# Fitting a minibinder to an alcohol dehydrogenase N-terminal domain

A surface of exposed strands and loops poses a mixed chemical problem. Its greasy side chains invite burial, while its backbone groups and charges need polar partners in exchange for the water they lose. The target here, an alcohol dehydrogenase N-terminal domain-containing protein from a marine metagenome, offers such a surface to a helical minibinder of 71 residues. All structures are computer models, and all binding effects are predicted from them rather than measured.

Target sequence: MEKVAVIHAAFGEEPRTVAFVEVPKGATVNEKLELAFKLTNNIDCGWWENEEVTPMFPDKEGCRSTSVGDMVLVGTEKYVCENVGWEKI

Starting binder: MKTKEELMKEAEASLKELEEEAKKSPEALAFAKKYAKNLREALKGVSDESFPIVVEMGKADIKQQIAELLQ

Co-folded model of the target and the binder:
């Protein structure tokens, strides 16, 4: 397992790291990106409660779901979430 | 060319300085302590390639968030 950084920057927001997400080391880059997106999206409760997630914001604020325009750092590369897939920047 | 140990030492110094500044507000202090704990945990799990990048992002992010909490 390794950790990847999730960076919220969509909607004109100042980029900021909101979470670290555990992903399998053996997964492809795309699999790591998709998992980081899935685990930072609300389903039944706030995504910051997921065991795989380390939140980087104050406890009582919560945080929006990761969306198009947000980014994930894998290795040395940042990837922007697009309507379909991801774009390396 | 900094080692992980050197990068961690610099990060810890920055975190300590920001924690001192955060003592102005109980909310800022609680957040600074949480952030430092969570950053240390994250740095144990990130890839070696990511490590220096995460250190720099973490230092900038906590500084910005502490400043916002103190406003």
């Amino acid at each position: 397992m390794e950790k990847v950084a999730v960076i919220h920057a969509a909607f004109g927001e100042e980029p900021r790291t909101v979470a670290f997400v555990e992903v399998p080391k053996g997964a492809t880059v795309n699999e790591k990106l998709e998992l980081a997106f899935k685990l930072t999206n609300n389903i039944d409760c706030g995504w910051w409660e997921n065991e795989e997630v380390t939140p980087m914001f104050p406890d009582k604020e919560g945080c929006r779901s990761t969306s198009v325009g947000d980014m994930v750092l894998v290795g040395t590369e940042k990837y922007v979430c697009e309507n379909v897939g991801w774009e390396k920047i | 060319m900094k080692t992980k140990e050197e990068l961690m030492k610099e990060a810890e110094a920055s975190l300590k300085e920001l924690e001192e500044e955060a003592k102005k507000s109980p909310e800022a202090l609680a957040f600074a302590k949480k952030y430092a704990k969570n950053l240390r945990e994250a740095l144990k799990g990130v890839s070696d390639e990511s490590f220096p990048i995460v250190v720099e992002m973490g230092k900038a992010d906590i500084k910005q968030q502490i400043a916002e909490l103190l406003q």

Each design makes one swap in the binder and is compared with the parent sequence, meaning the best one so far.

## Ala13→Glu

Q: What does Ala13→Glu do to the interaction with the target?

A: It is predicted to loosen it. Position 13 lies in the binder's first helix, and neither side chain keeps steady contact with the target, so the contacts do not explain the loss. Glutamate may suit the binder's own fold less well.

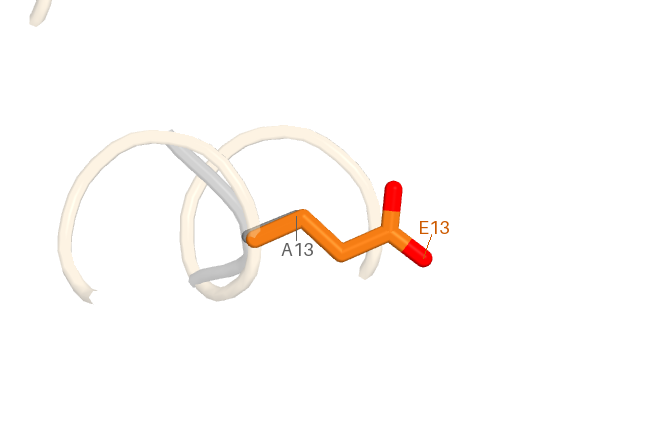
Ala13→Glu, with the old side chain gray and the new one orange; target residues, blue in these close-ups, are too distant to appear. Dashes in these pictures mark polar contacts in a single prediction; some don't hold up in repeat predictions, and the text doesn't count them.

## Asn38→Ile

Q: Does the Asn38→Ile variant hold the target more tightly?

A: Seemingly not; its modelled grip loosens greatly. Asn38, in the second helix, rests against the target's Thr54 and Met56 and hydrogen-bonds to the backbone of Pro55. Isoleucine keeps only Met56, and binder Lys34 and Ser50 lose their bonds to the target backbone too. A branched hydrocarbon probably fits poorly where the target offers a polar partner.

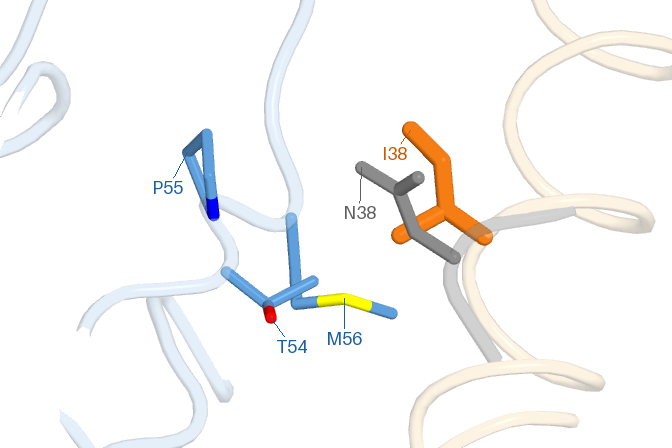
Asn38→Ile beside target Thr54, Pro55 and Met56.

## Asn38→Ala

Q: Is the binder improved by Asn38→Ala?

A: It appears not; predicted binding worsens, though less than with isoleucine. Alanine likewise touches target Met56 but gives up Thr54 and the bond to Pro55. Since both small and bulky replacements lose ground, asparagine's amide seems to be what counts.

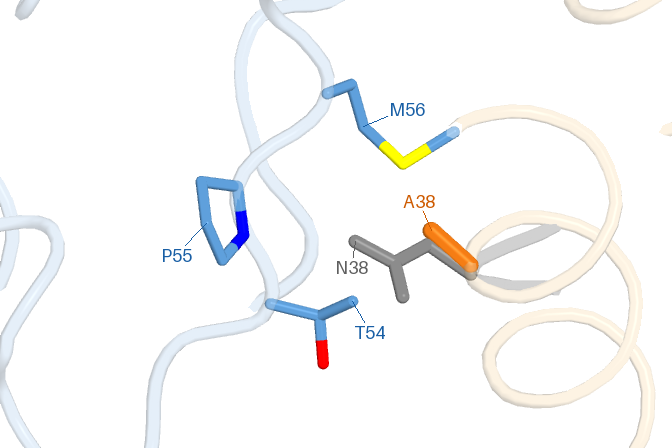
Asn38→Ala with target Thr54, Pro55 and Met56.

## Met57→Asp

Q: Were the binder to carry Met57→Asp, how would it fare?

A: Likely better than the parent sequence, by prediction. Met57, in the third helix, leans on the target's Ile7. Aspartate trades that contact for a salt bridge with target Lys78. Binder Phe31 and Leu39 also gain contact with target Met56, and binder Asp61 with target Arg16. Pairing the lysine's charge seems worth more than the hydrophobic contact. This design becomes the parent sequence.

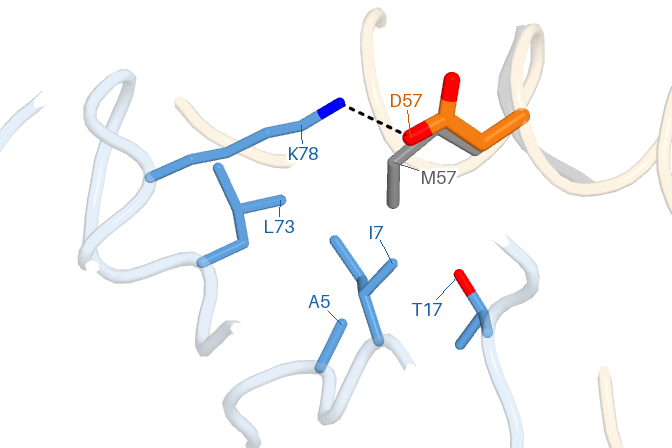
Met57→Asp among target Ala5, Ile7, Thr17, Leu73 and Lys78.

## Ala42→Asn

Q: Is the Ala42→Asn variant better, worse or the same for binding?

A: Worse, in the prediction. Ala42, in the second helix, sits against the target's Phe20. Asparagine keeps that contact and adds hydrogen bonds to target Lys3 and Thr54. However, binder Leu39 trades target Met56 for Phe20, and binder Glu68 loses its salt bridge with target Arg16. The new bonds may not repay the cost of fitting a larger, polar group here.

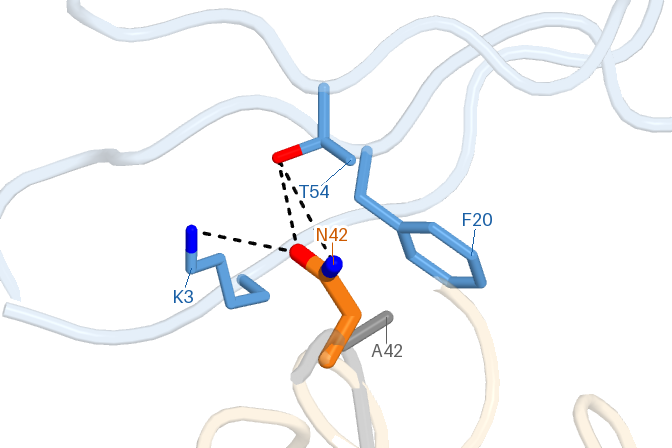
Ala42→Asn near target Lys3, Phe20 and Thr54.

## Ala42→Ile

Q: Is Ala42→Ile favourable or unfavourable for binding?

A: Strongly unfavourable, as computed. Isoleucine reaches the target's Lys3 and Val4 as well as Phe20, but the whole binder shifts. Its Phe31 leaves target Phe57 and Pro58, and its Lys34 switches its backbone bond from Phe57 to Pro55. With polar and nonpolar enlargements both losing, space over Phe20 looks limited.

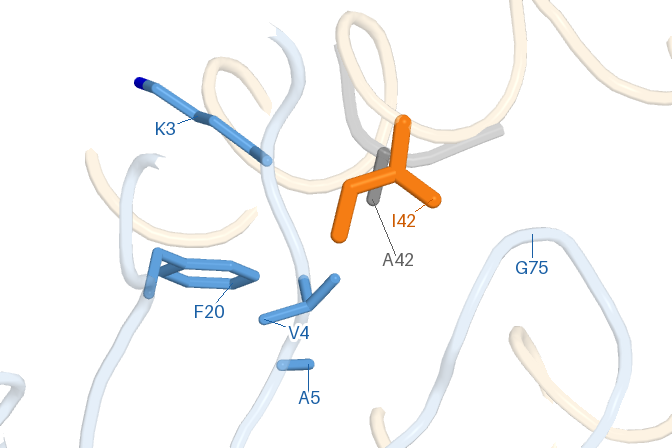
Ala42→Ile, with the old binder laid onto the new pose, near target Lys3, Val4, Ala5, Phe20 and Gly75.

## Glu49→Thr

Q: What effect does Glu49→Thr have on the interaction?

A: It weakens it in the model. Glu49, in the third helix, lies against the target's loop at Gly75, whereas threonine only grazes Gly75 and Thr76. Binder Phe31 and Leu39 also lose target Met56, and the bridge from binder Glu68 to target Arg16 goes. Threonine may be too short to cover the loop, and it favours helices less than glutamate does.

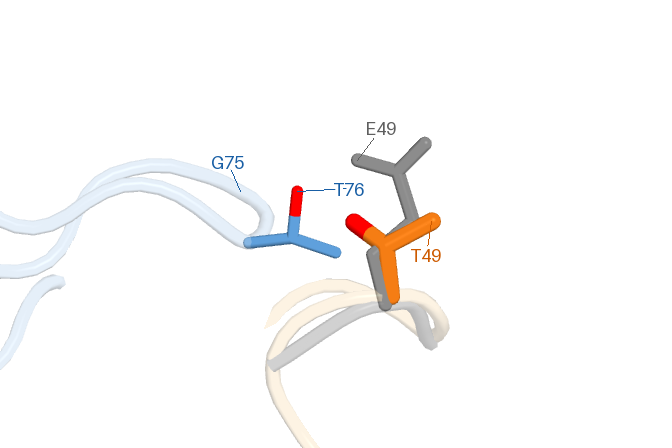
Glu49→Thr by target Gly75 and Thr76.

## Tyr35→Met

Q: Does Tyr35→Met give a firmer hold on the target?

A: Seemingly not; the predicted hold slackens. Tyr35, in the second helix, rests on the target's Met56. Methionine touches both Met56 and Phe57, but binder Phe31 loses those same residues, and binder Lys34 loses its bond to the Phe57 backbone. The tyrosine ring may help keep its neighbours in place.

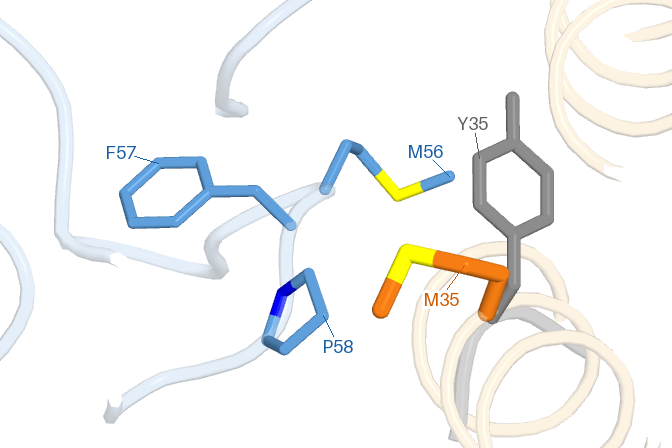
Tyr35→Met next to target Met56, Phe57 and Pro58.

## Tyr35→Ile

Q: Does Tyr35→Ile improve the binder?

A: It appears not; computed binding declines. Isoleucine also adds target Phe57 to the Met56 contact, at the same cost to binder Phe31 and Lys34. Flexible and branched side chains behave alike, which suggests that tyrosine supplies something beyond greasiness, perhaps its flat shape.

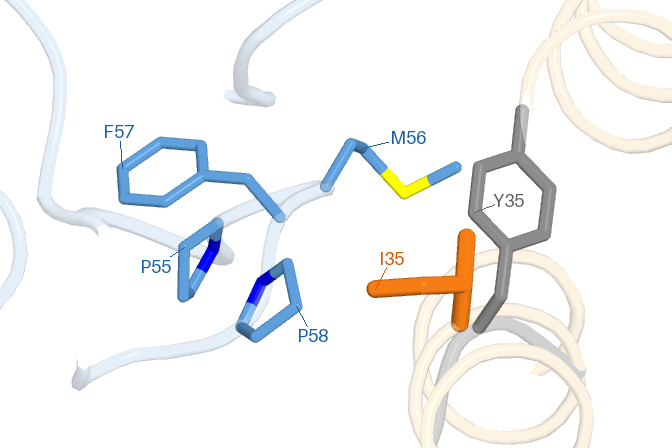
Tyr35→Ile alongside target Pro55, Met56, Phe57 and Pro58.

## Gly45→Met

Q: With Gly45→Met, how would the binder compare with the parent sequence?

A: Likely far worse, according to the prediction. Gly45, at the end of the second helix, makes a backbone-to-backbone hydrogen bond with the target's Lys3. With methionine, the model cannot place the binder reliably, so its contacts are uncertain. Glycine may permit a close approach, or a backbone turn, that a side chain would obstruct.

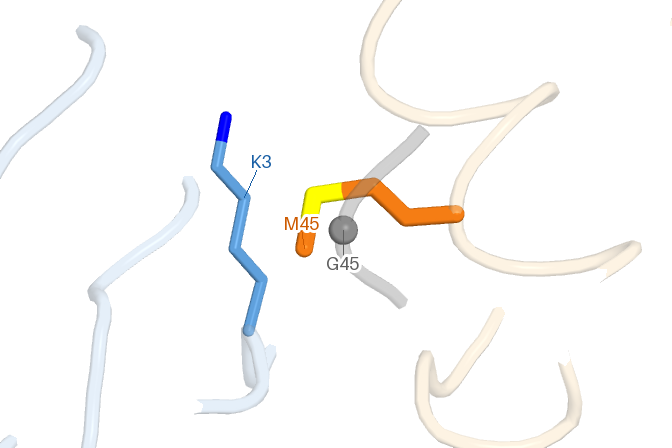
Gly45→Met with target Lys3.

## Phe31→Val

Q: Does Phe31→Val leave binding better, worse or unchanged?

A: Much worse, as modelled. Phe31, in the second helix, spreads across the target's Met56, Phe57 and Pro58, while valine merely brushes Pro58. Binder Lys34 loses its backbone bond to Phe57, and binder Leu39 loses Met56. Valine is probably too small to cover this hydrophobic loop and support the contacts around it.

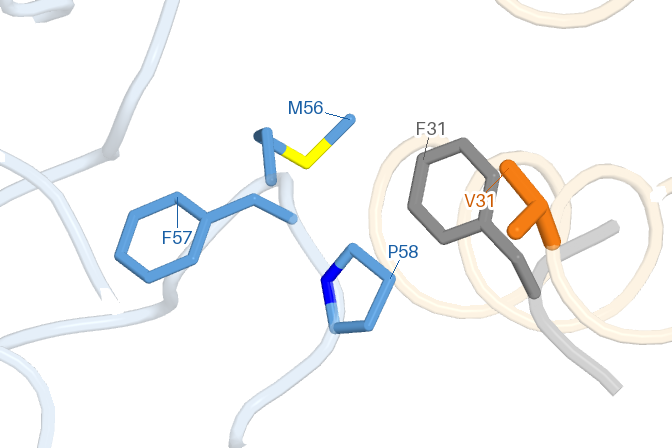
Phe31→Val facing target Met56, Phe57 and Pro58.

## Gln65→Met

Q: Does Gln65→Met count for or against binding?

A: For it, in the prediction. Gln65, in the third helix, lies against the target's Arg16 and hydrogen-bonds to the Met56 backbone. Methionine loses that bond and hardly reaches Arg16, while binder Lys34 and Leu69 lose packing against target Asp59 and Pro58, respectively. The contacts do not explain the gain; methionine may simply suit the helix better. The swap joins Asp57 in the parent sequence.

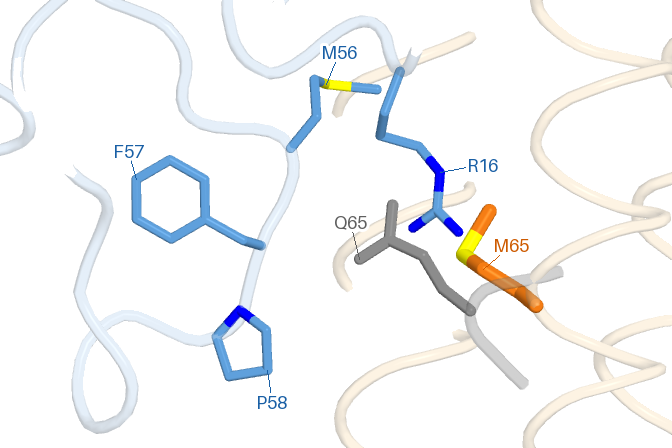
Gln65→Met near target Arg16, Met56, Phe57 and Pro58.

## Glu49→His

Q: How does Glu49→His change the interaction?

A: It is expected to loosen it sharply. In the current parent sequence, Glu49 lies along target Gly75 and Thr76. Histidine keeps only Gly75, and binder Phe31 loses target Met56. These modest changes hardly account for so large a drop. Like threonine, histidine lacks glutamate's flexible reach and negative charge, and either could matter.

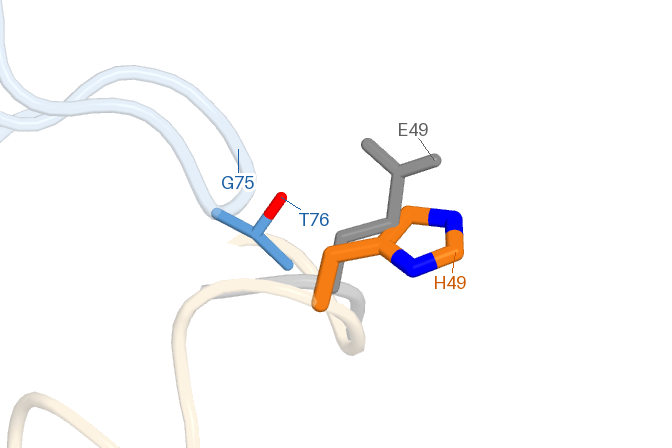
Glu49→His against target Gly75 and Thr76.

## Lys34→Leu

Q: Does the Lys34→Leu variant grip the target more tightly?

A: Seemingly not; its computed grip is far weaker. Lys34, in the second helix, forms a salt bridge with the target's Asp59. Leucine instead settles against Phe57 and Pro58. Binder Phe31 loses target Met56 and Phe57, and binder Glu27 loses its bridge to target Lys60. Leucine probably both forfeits the charge pairing and competes for the surface Phe31 uses.

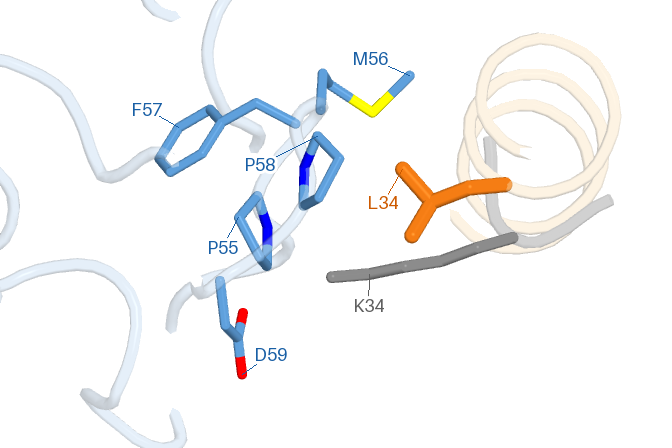
Lys34→Leu along target Pro55, Met56, Phe57, Pro58 and Asp59.

## Leu39→Tyr

Q: Is Leu39→Tyr an improvement?

A: It appears not; predicted binding barely changes. Leu39, in the second helix, touches the target's Phe20 and Met56, and tyrosine keeps only Met56. Binder Phe31 and Asn38 lose Met56, while binder Glu41 gains a salt bridge with target Lys3. Gains and losses may roughly cancel, and leucine stays.

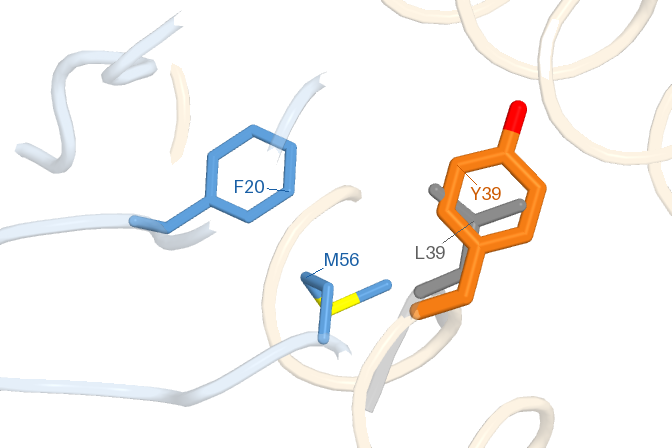
Leu39→Tyr with target Phe20 and Met56.

## Glu27→Asp

Q: Were the binder to carry Glu27→Asp, how would it do?

A: Likely on par with the parent sequence, as predicted. Glu27, early in the second helix, forms a salt bridge with the target's Lys60, and aspartate preserves it. The flexible lysine can presumably meet an acid of either length. Glutamate is retained.

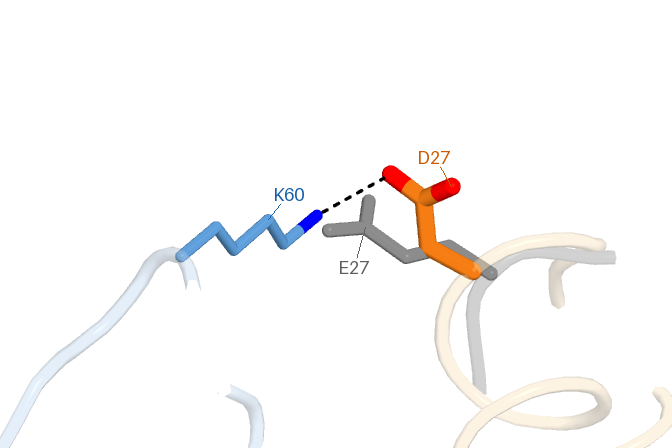
Glu27→Asp and target Lys60.

## What this target wants from a binder

The best design overall carries Met57→Asp and Gln65→Met. Its interface is modelled with confidence, and its predicted binding is far better than that of the start.

Final binder: MKTKEELMKEAEASLKELEEEAKKSPEALAFAKKYAKNLREALKGVSDESFPIVVEDGKADIKQMIAELLQ

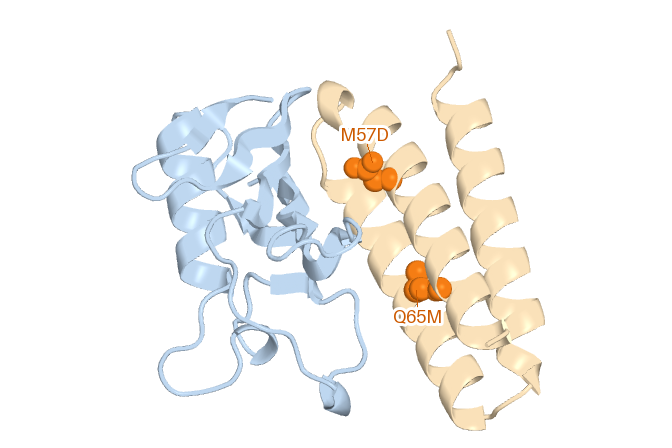
The final complex, with the target pale blue, the binder pale orange and the side chains that differ from the start as orange spheres.

The predictions favour aromatic cover for the target's loop from Met56 to Pro58, supplied by binder Phe31 and Tyr35, with binder Asn38 bonding to the Pro55 backbone. They favour small residues where the binder approaches target Phe20 and Lys3: alanine at 42 and glycine at 45. Position 39 accepts leucine or tyrosine.

They also favour matched charges: an acid at binder position 27 for target Lys60, lysine at 34 for target Asp59, and aspartate at 57 for target Lys78. Glutamate is preferred at 49, along the target's Gly75 loop, and methionine at 65, for reasons that remain unclear. Binder Asp61, Gln64 and Glu68 engage target Arg16, though none is varied here.

The models argue against enlarging positions 42 or 45, replacing the rings at 31 or 35 with aliphatic side chains, and putting hydrocarbons at 34 or 38. An added local contact is no guarantee of a predicted gain when neighbouring contacts give way.